# Antibody substitutions against the repressor AseR

The target is the HTH-type transcriptional repressor AseR from Gammaproteobacteria.

Target sequence: MDARSTVPEYEIDEPSAGFSPIVLFRALSDELRLITLLLIRRERELCVCELTEAFEVSQPKVSRHLAILRDTGLVATERRGQWVYYSINPDLPAWVLRVLDETAAHNEALIQSPLAKLGALAERSAPRCS

Starting antibody Fv, numbered sequentially along each chain (H: heavy, L: light; target residues have no prefix): VH: EVQLVESGGGLVQPKGSLKLSCAASGFTFDDHGMNWVRQAPGKGLEWVARIFSKELDYVTYYADSVKDRFTISRDDSQSMLYLQMNNLKTEDTAMYYCVRMDGSYWGQGTSVTVSS VL: DIQMTQSPASLSASVGETVTITCRASGNINNQLAWFQQKQGKSPQLLVYNANNLEDGVPSRFSGSGSGTQYSLKINSLQPEDFGSYYCQHIGNIPSTFGGGTKLEIK

Structure prediction before any mutation:
Amino acid sequence: MDARSTVPEYEIDEPSAGFSPIVLFRALSDELRLITLLLIRRERELCVCELTEAFEVSQPKVSRHLAILRDTGLVATERRGQWVYYSINPDLPAWVLRVLDETAAHNEALIQSPLAKLGALAERSAPRCS
Amino acid sequence: EVQLVESGGGLVQPKGSLKLSCAASGFTFDDHGMNWVRQAPGKGLEWVARIFSKELDYVTYYADSVKDRFTISRDDSQSMLYLQMNNLKTEDTAMYYCVRMDGSYWGQGTSVTVSS
Amino acid sequence: DIQMTQSPASLSASVGETVTITCRASGNINNQLAWFQQKQGKSPQLLVYNANNLEDGVPSRFSGSGSGTQYSLKINSLQPEDFGSYYCQHIGNIPSTFGGGTKLEIK
């Protein structure tokens, strides 16, 4: 026996409702949904028009993916006037947030282009969602 | 206008089978998960089954009380939700509601009575 | 599965009173909780989603609060149309149940 291998015991959150890992990873397996979640996580909140501009894709396509993400519970919504804003559900289990944050930390290139587009929108005098 | 319309309820004997349908309109059905919820006469609401959208691989969950007897399914091309109910028991007697997963829209329900 | 314990099972109150209904989850549901109102002979209607967000068209006298395993629905200044049954549910992506319900009756 060349060397003893010990695997550290992981701390496990209290057994609870949790969050379905099957649903999580199916949600993340689409490139547009993954980048959308990472952008929302970084920007704290975004609406459909901002995402449409950032990706340069149709609004119906963005809206479809946002509806799917809402069903998973990964995003929360807030109506402000005629617009709906999306944020990462702040009450997600820590392990889910860690999956998102680790993905972001090691894959910054995924969001570079859409993030630059959002920056350009913020520099305009027009309202971001109007 | 969003509408969910259940059908297929009726009177059935114990151990019988019945298939419920729900026709959806007024929203993009394909993009939403769906639930069946039931309410026995004079009782509270009981969640029965759920099915996610195609993009989430139609993942399904069932209440323990109906597991292995009921099957939830959907036909996105027709915007239809289904509940196949097999080996029915008297405790399955209830009003059955078709519900969008976010809880925002409920049908009017279809009545199922399981009686010998 | 997550079990929801709702209390009280029934409640009598007068118009103008303030009432509170509570729900306890058997495990942390991360604010993925909804409150529903069901009037006699009607389908349920969503009041509150994500524990504390009012659905469009719901009067501001309704409010939801709580976190983790403990949640409440508060109804300030009860109106005649508020009498009926109230249910909580875990609206999450894993199996869940409704609370047992609270029947709110006019005193």

All structures and substitution effects described here are computed predictions, not measurements.

## Trial 1

H:Leu56Asn gives a much worse predicted binder. In CDR-H2, H:Leu56 rests against Arg26, Ala27, Ile68 and Thr72 on the target's helices. The variant cannot be placed confidently, suggesting that a polar amide suits this largely nonpolar patch poorly.

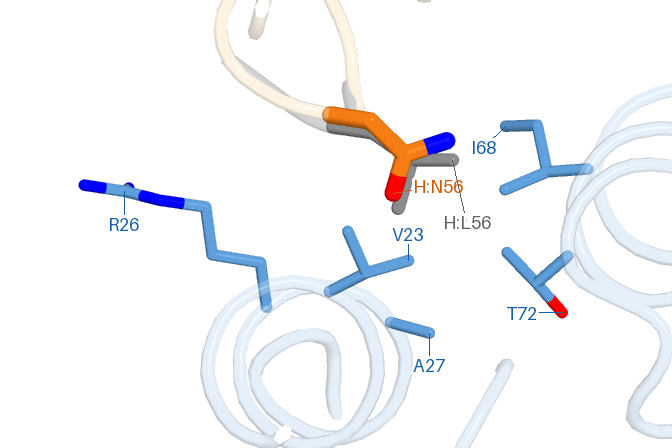
H:Leu56Asn beside Val23, Arg26, Ala27, Ile68 and Thr72, with the old side chain gray, the new one orange and target residues blue. Here and below, any dashes link polar atoms that lie close in one sampled model; the text counts only contacts that most of the models share.

## Trial 2

The binder is changed by H:Ser104Ala/L:Gln32Leu/L:Asn50Met, with no net effect on predicted binding. H:104 has no lasting target contact either way. The new light-chain residues turn glancing contacts into packing, L:Leu32 against Gly73 and L:Met50 against Ala76, but the starting design remains the current lead.

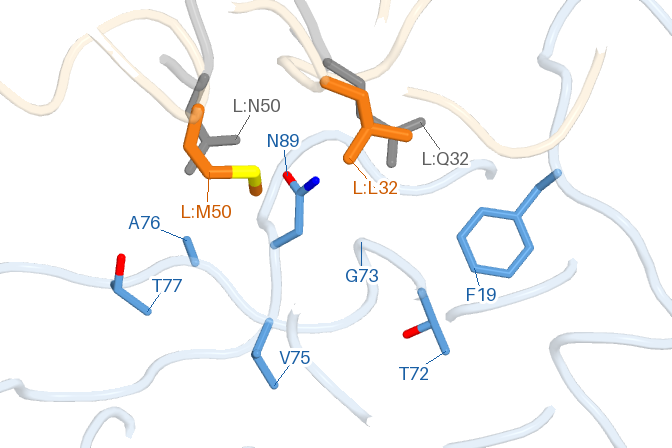
L:Asn50Met and L:Gln32Leu near Phe19, Thr72, Gly73, Ala76, Thr77 and Asn89.

## Trial 3

Variant H:Asp57Trp has lower predicted affinity than the current lead. Both side chains lie against Arg26, so the large ring finds no new partner for its added bulk.

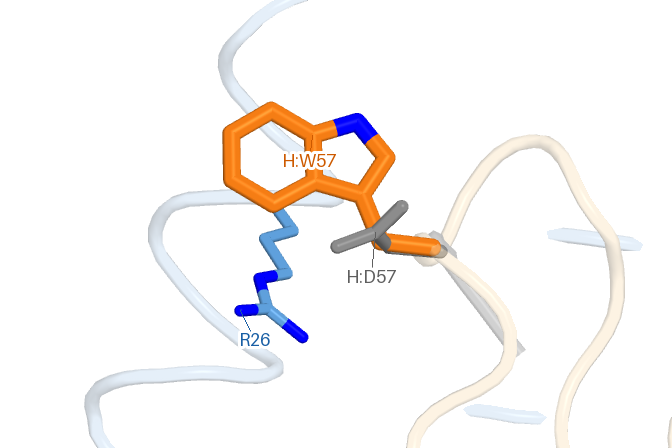
H:Asp57Trp beside Arg26.

## Trial 4

H:Asp57Gly gives a better predicted binder and becomes the current lead. Contact with Arg26 nearly disappears, while nearby H:Val59 gains packing against Ile22. Glycine's small size or backbone freedom may let CDR-H2 settle better against this helix.

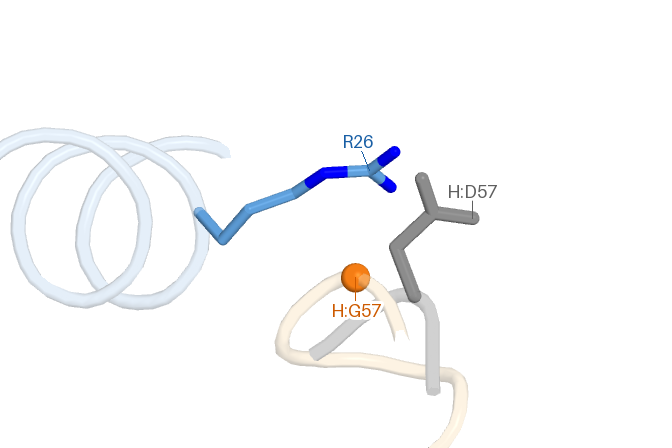
H:Asp57Gly beside Arg26.

## Trial 5

The binder is changed by H:Phe52Ile/L:Asn50Val/L:Asn93Glu, and predicted binding is severely impaired. No reliable complex emerges. In the current lead, H:Phe52 covers Val23, L:Asn93 lies against Phe19 and hydrogen-bonds to the Thr72 backbone, and L:Asn50 only grazes the target. Losing the aromatic ring or burying a charge could each be costly.

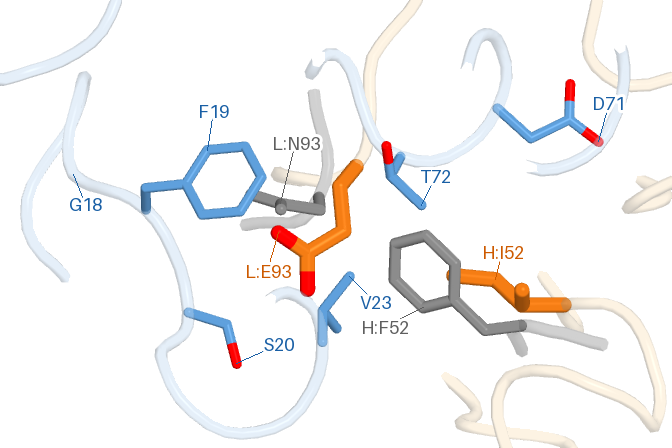
L:Asn93Glu and H:Phe52Ile near Phe19, Ser20, Val23, Asp71 and Thr72.

## Trial 6

Variant H:His32Tyr/H:Gly57Asp/L:Gln32Arg has lower predicted affinity than the current lead. H:Tyr32 gains packing on Ala67, while L:Arg32 stays as loosely engaged as the glutamine. H:Asp57 again meets Arg26, but packing is lost between H:Glu55 and Arg33, H:Val59 and Val23, and L:Asn93 and Phe19. Undoing the glycine plausibly contributes.

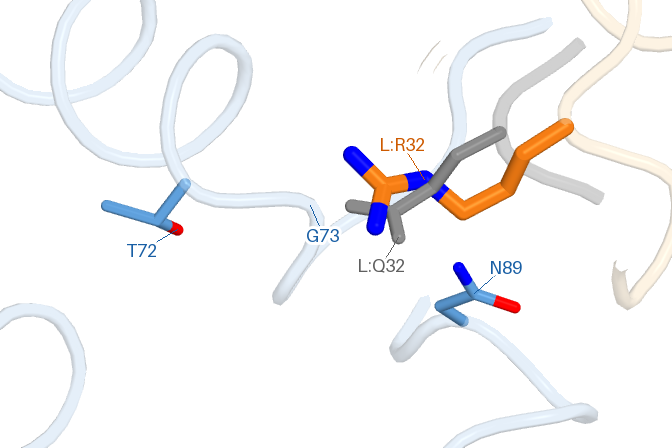
L:Gln32Arg near Thr72, Gly73 and Asn89.

## Trial 7

H:His32Lys/H:Gly57Asp gives a much worse predicted binder. Two salt bridges appear, H:Lys32 to Asp71 and H:Asp57 to Arg26. However, the lysine sits near the like-charged Arg70, H:Glu55 loses packing on Arg33, and H:Val59 leaves Ile22 and Val23. The charge pairs apparently do not repay these costs.

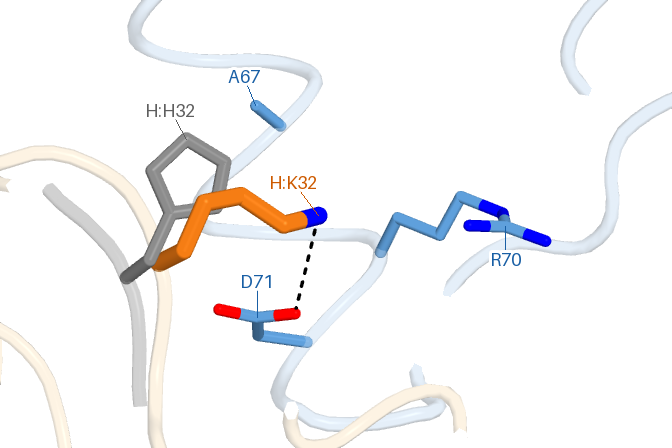
H:His32Lys near Ala67, Arg70 and Asp71.

## Trial 8

The binder is changed by H:Leu56Tyr/L:Asn50Thr, and predicted binding suffers heavily. The model gives no dependable placement. Since L:Asn50 only skims Val75 through Thr77, the likelier cause is tyrosine fitting badly where leucine nestles between helices.

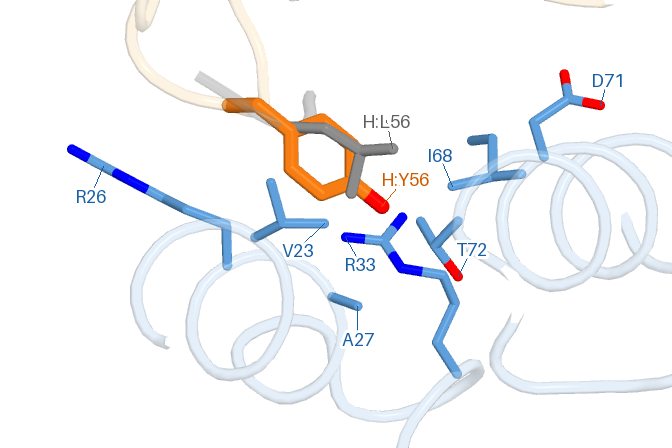
H:Leu56Tyr among Val23, Arg26, Ala27, Arg33, Ile68, Asp71 and Thr72.

## Trial 9

Variant L:Asn53Tyr has predicted affinity similar to the current lead's and is not kept. This CDR-L2 residue trades a hydrogen bond to the backbone of strand residue Thr77 for packing on Thr77 and Glu78. L:Tyr49 also moves against Thr77. The exchange appears roughly even.

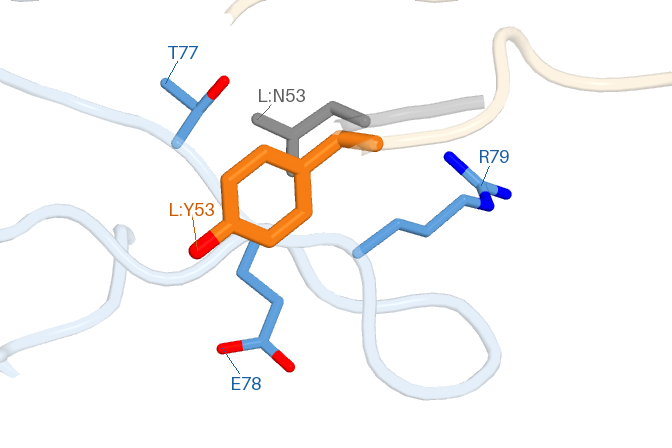
L:Asn53Tyr near Thr77, Glu78 and Arg79.

## Trial 10

H:Glu55Asp/L:Asn30Trp/L:Gln32Arg gives a better predicted binder and becomes the current lead. In CDR-L1, L:Trp30 retains the backbone hydrogen bond to Asn89 and contact with Asp91, while reaching Ala17, Gly18, Phe19 and Pro93. Its broad ring thus spans two target loops.

The shorter H:Asp55 forms salt bridges with both Arg33 and Arg64, where glutamate paired only with Arg33. L:Arg32 now rests on Gly73. Any of the three could contribute.

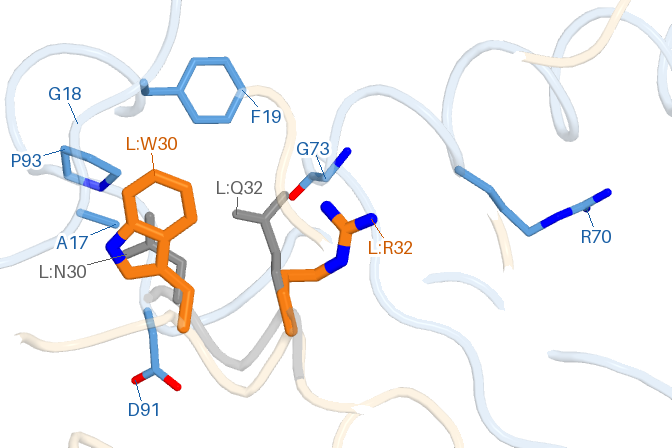
L:Asn30Trp and L:Gln32Arg near Ala17, Gly18, Phe19, Arg70, Gly73, Asp91 and Pro93.

## Trial 11

The binder is changed by H:His32Arg/L:Pro95Tyr. Predicted binding is enhanced, making this the current lead. Where histidine merely brushed Ala67 and Asp71, H:Arg32 in CDR-H1 packs on the first and salt-bridges to the second. L:Arg32 also gains hydrogen bonds to the backbones of Arg70 and Asp71. Like charges do approach, H:Arg32 near Arg70 and H:Asp55 near Asp30.

L:95 has no lasting target contact with either side chain, though it could act indirectly. Lysine at H:32 made the same salt bridge in trial 7, but without the Ala67 packing and alongside H:Asp57, so the two are not cleanly compared.

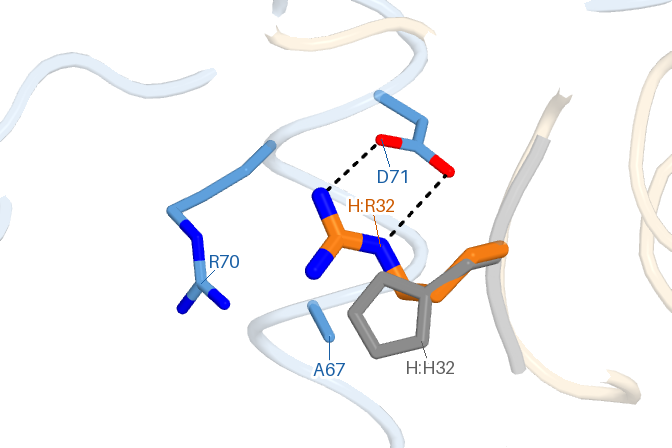
H:His32Arg near Ala67, Arg70 and Asp71.

## Trial 12

Variant L:Asn28Val/L:His90Ile/L:Asn93Ile has lower predicted affinity than the current lead. In CDR-L3, L:Ile93 packs more widely but gives up hydrogen bonds to the Ser20 and Thr72 backbones. L:Val28 keeps its backbone pairing with Pro15 and Ala17 but trades Ser16 for Glu14, and L:Ile90 loses a faint contact with Ala17.

Nearby, L:Trp30 exchanges Phe19 for Ser16, and L:Arg32 loses its bond to Asp71. The added nonpolar contact seems a poor replacement for these hydrogen bonds.

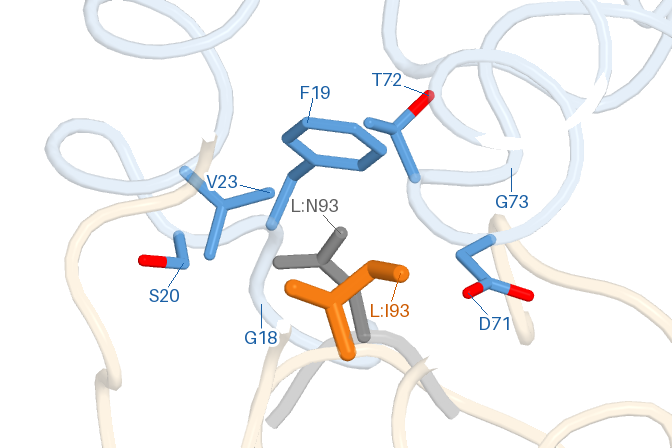
L:Asn93Ile near Phe19, Ser20, Val23, Asp71 and Thr72.

## Trial 13

H:Phe52Asp/L:Gly27Leu/L:Asn50Gly gives a much worse predicted binder, with no trustworthy binding geometry. In the current lead, L:Gly27 only grazes Pro15 and Ser16, and L:Asn50 has no stable contact. Replacing the ring over nonpolar Val23 with a charge is the main suspect, though it is not isolated.

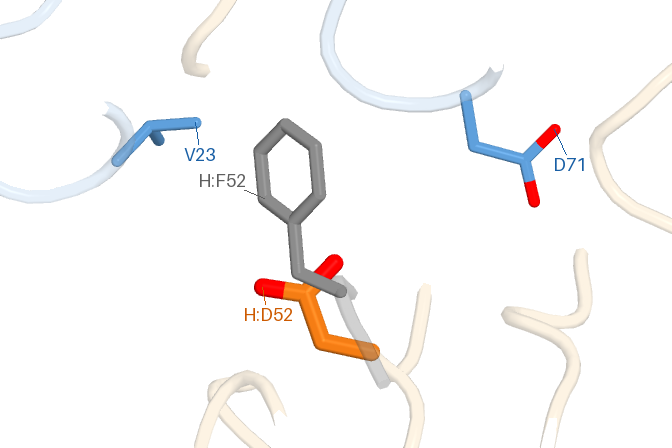
H:Phe52Asp near Val23 and Asp71.

## Trial 14

The binder is changed by L:Tyr49Thr, leaving predicted binding about the same. This framework tyrosine only brushes Thr77, so little seems lost when threonine falls short of it. The current lead stays.

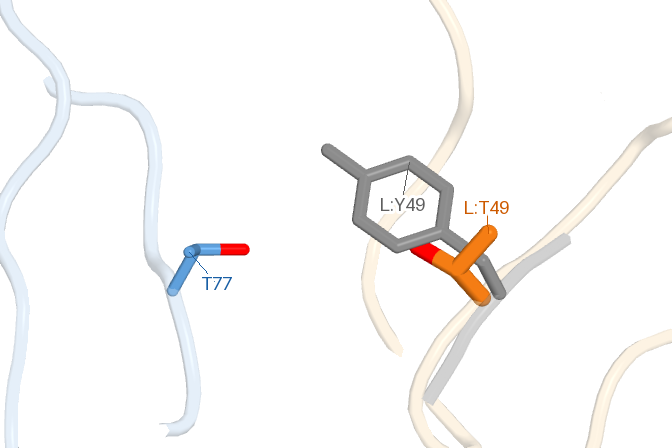
L:Tyr49Thr beside Thr77.

## Trial 15

Variant H:Leu56Gln/L:Asn28Gln/L:Arg32Glu has far lower predicted affinity than the current lead, and its position on the target is uncertain. It again puts an amide in the leucine's nonpolar site. Glutamate also cannot donate the hydrogen bonds that L:Arg32 makes to the Arg70 and Asp71 backbones. Either could explain the drop, and any effect of L:Gln28 near Ser16 is hidden.

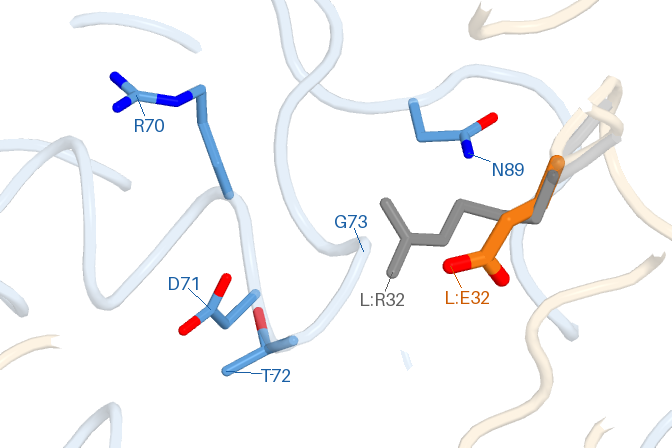
L:Arg32Glu near Arg70, Asp71, Thr72, Gly73 and Asn89, with the variant overlaid on the earlier design's pose.

## Trial 16

H:Gly57Ser/L:Asn28Asp/L:Asn31Leu gives a worse predicted binder. H:Ser57 gains a hydrogen bond to Arg26, L:Leu31 packs on Pro90 and Asp91, and L:Trp30 reaches Gly73. L:Asp28 keeps its backbone pairing but loses the hydrogen bond to Ser16. These contacts do not clearly explain the decline, although it fits the earlier preference for glycine at H:57.

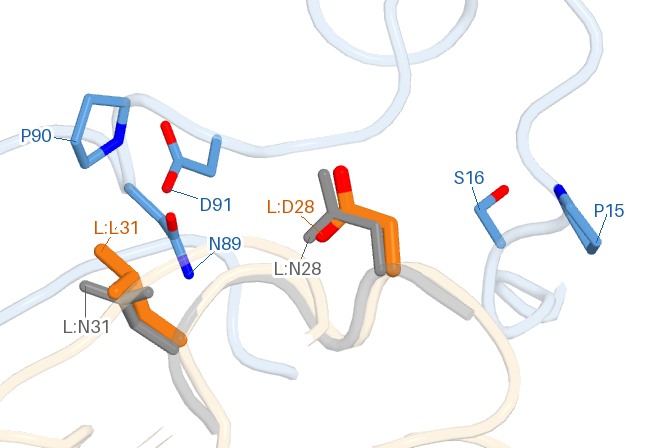
L:Asn28Asp and L:Asn31Leu near Pro15, Ser16, Asn89, Pro90 and Asp91.

## Trial 17

The binder is changed by L:Asn28Arg, with no net effect on predicted binding, and the substitution is not kept. Arginine preserves the backbone pairing with Pro15 and Ala17, loses the Ser16 hydrogen bond, and adds salt bridges to Glu14 and Asp91. L:Trp30 also gains contact with Gly18. Competition from water may limit the value of such charge pairs on loops.

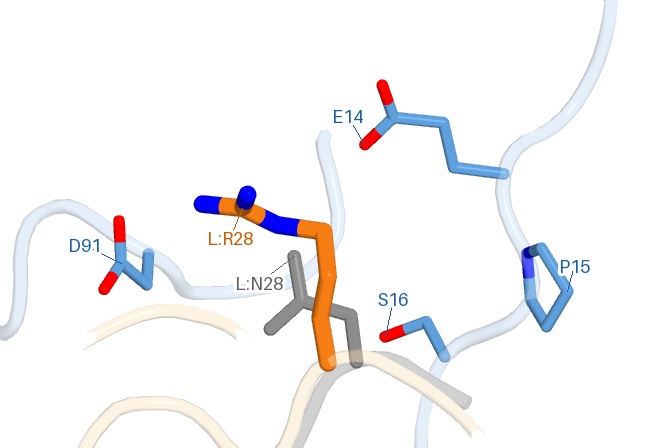
L:Asn28Arg near Glu14, Pro15, Ser16 and Asp91.

## The final design

The best design comes from trial 11 and carries H:His32Arg/H:Glu55Asp/H:Asp57Gly/L:Asn30Trp/L:Gln32Arg/L:Pro95Tyr. Its interface is confidently modelled, and it is predicted to bind far better than the starting design.

Final sequence: VH: EVQLVESGGGLVQPKGSLKLSCAASGFTFDDRGMNWVRQAPGKGLEWVARIFSKDLGYVTYYADSVKDRFTISRDDSQSMLYLQMNNLKTEDTAMYYCVRMDGSYWGQGTSVTVSS VL: DIQMTQSPASLSASVGETVTITCRASGNIWNRLAWFQQKQGKSPQLLVYNANNLEDGVPSRFSGSGSGTQYSLKINSLQPEDFGSYYCQHIGNIYSTFGGGTKLEIK

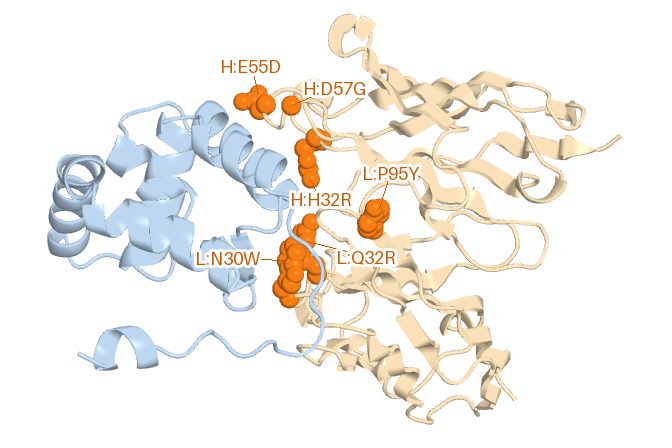
The whole final complex, with the target pale blue, the binder pale orange and side chains that differ from the start shown as orange spheres.

## What this target wants

On the target's helices, the predictions favor leucine at H:56 against Val23, Arg26, Ala27, Ile68 and Thr72, phenylalanine at H:52 over Val23, and glycine at H:57. Around this core they favor complementary charges, with H:Asp55 facing Arg33 and Arg64, and H:Arg32 facing Asp71.

On the light chain, they favor a broad aromatic at L:30 between the Phe19 and Pro93 loops, and hydrogen-bonding side chains, L:Arg32 and L:Asn93, for the target's backbone. L:28 appears to work mainly through its own backbone, while L:49 and L:53 tolerate the substitutions tried. Only the preferences at H:56 and H:57 have support from single substitutions; the other favored residues are inferred from combinations.

The predictions argue against polar or bulkier residues at H:56, losing the ring at H:52, adding a side chain at H:57, and placing acids at L:32 or L:93. Extra salt bridges or packing do not reliably improve predicted binding, especially when existing contacts are lost in exchange.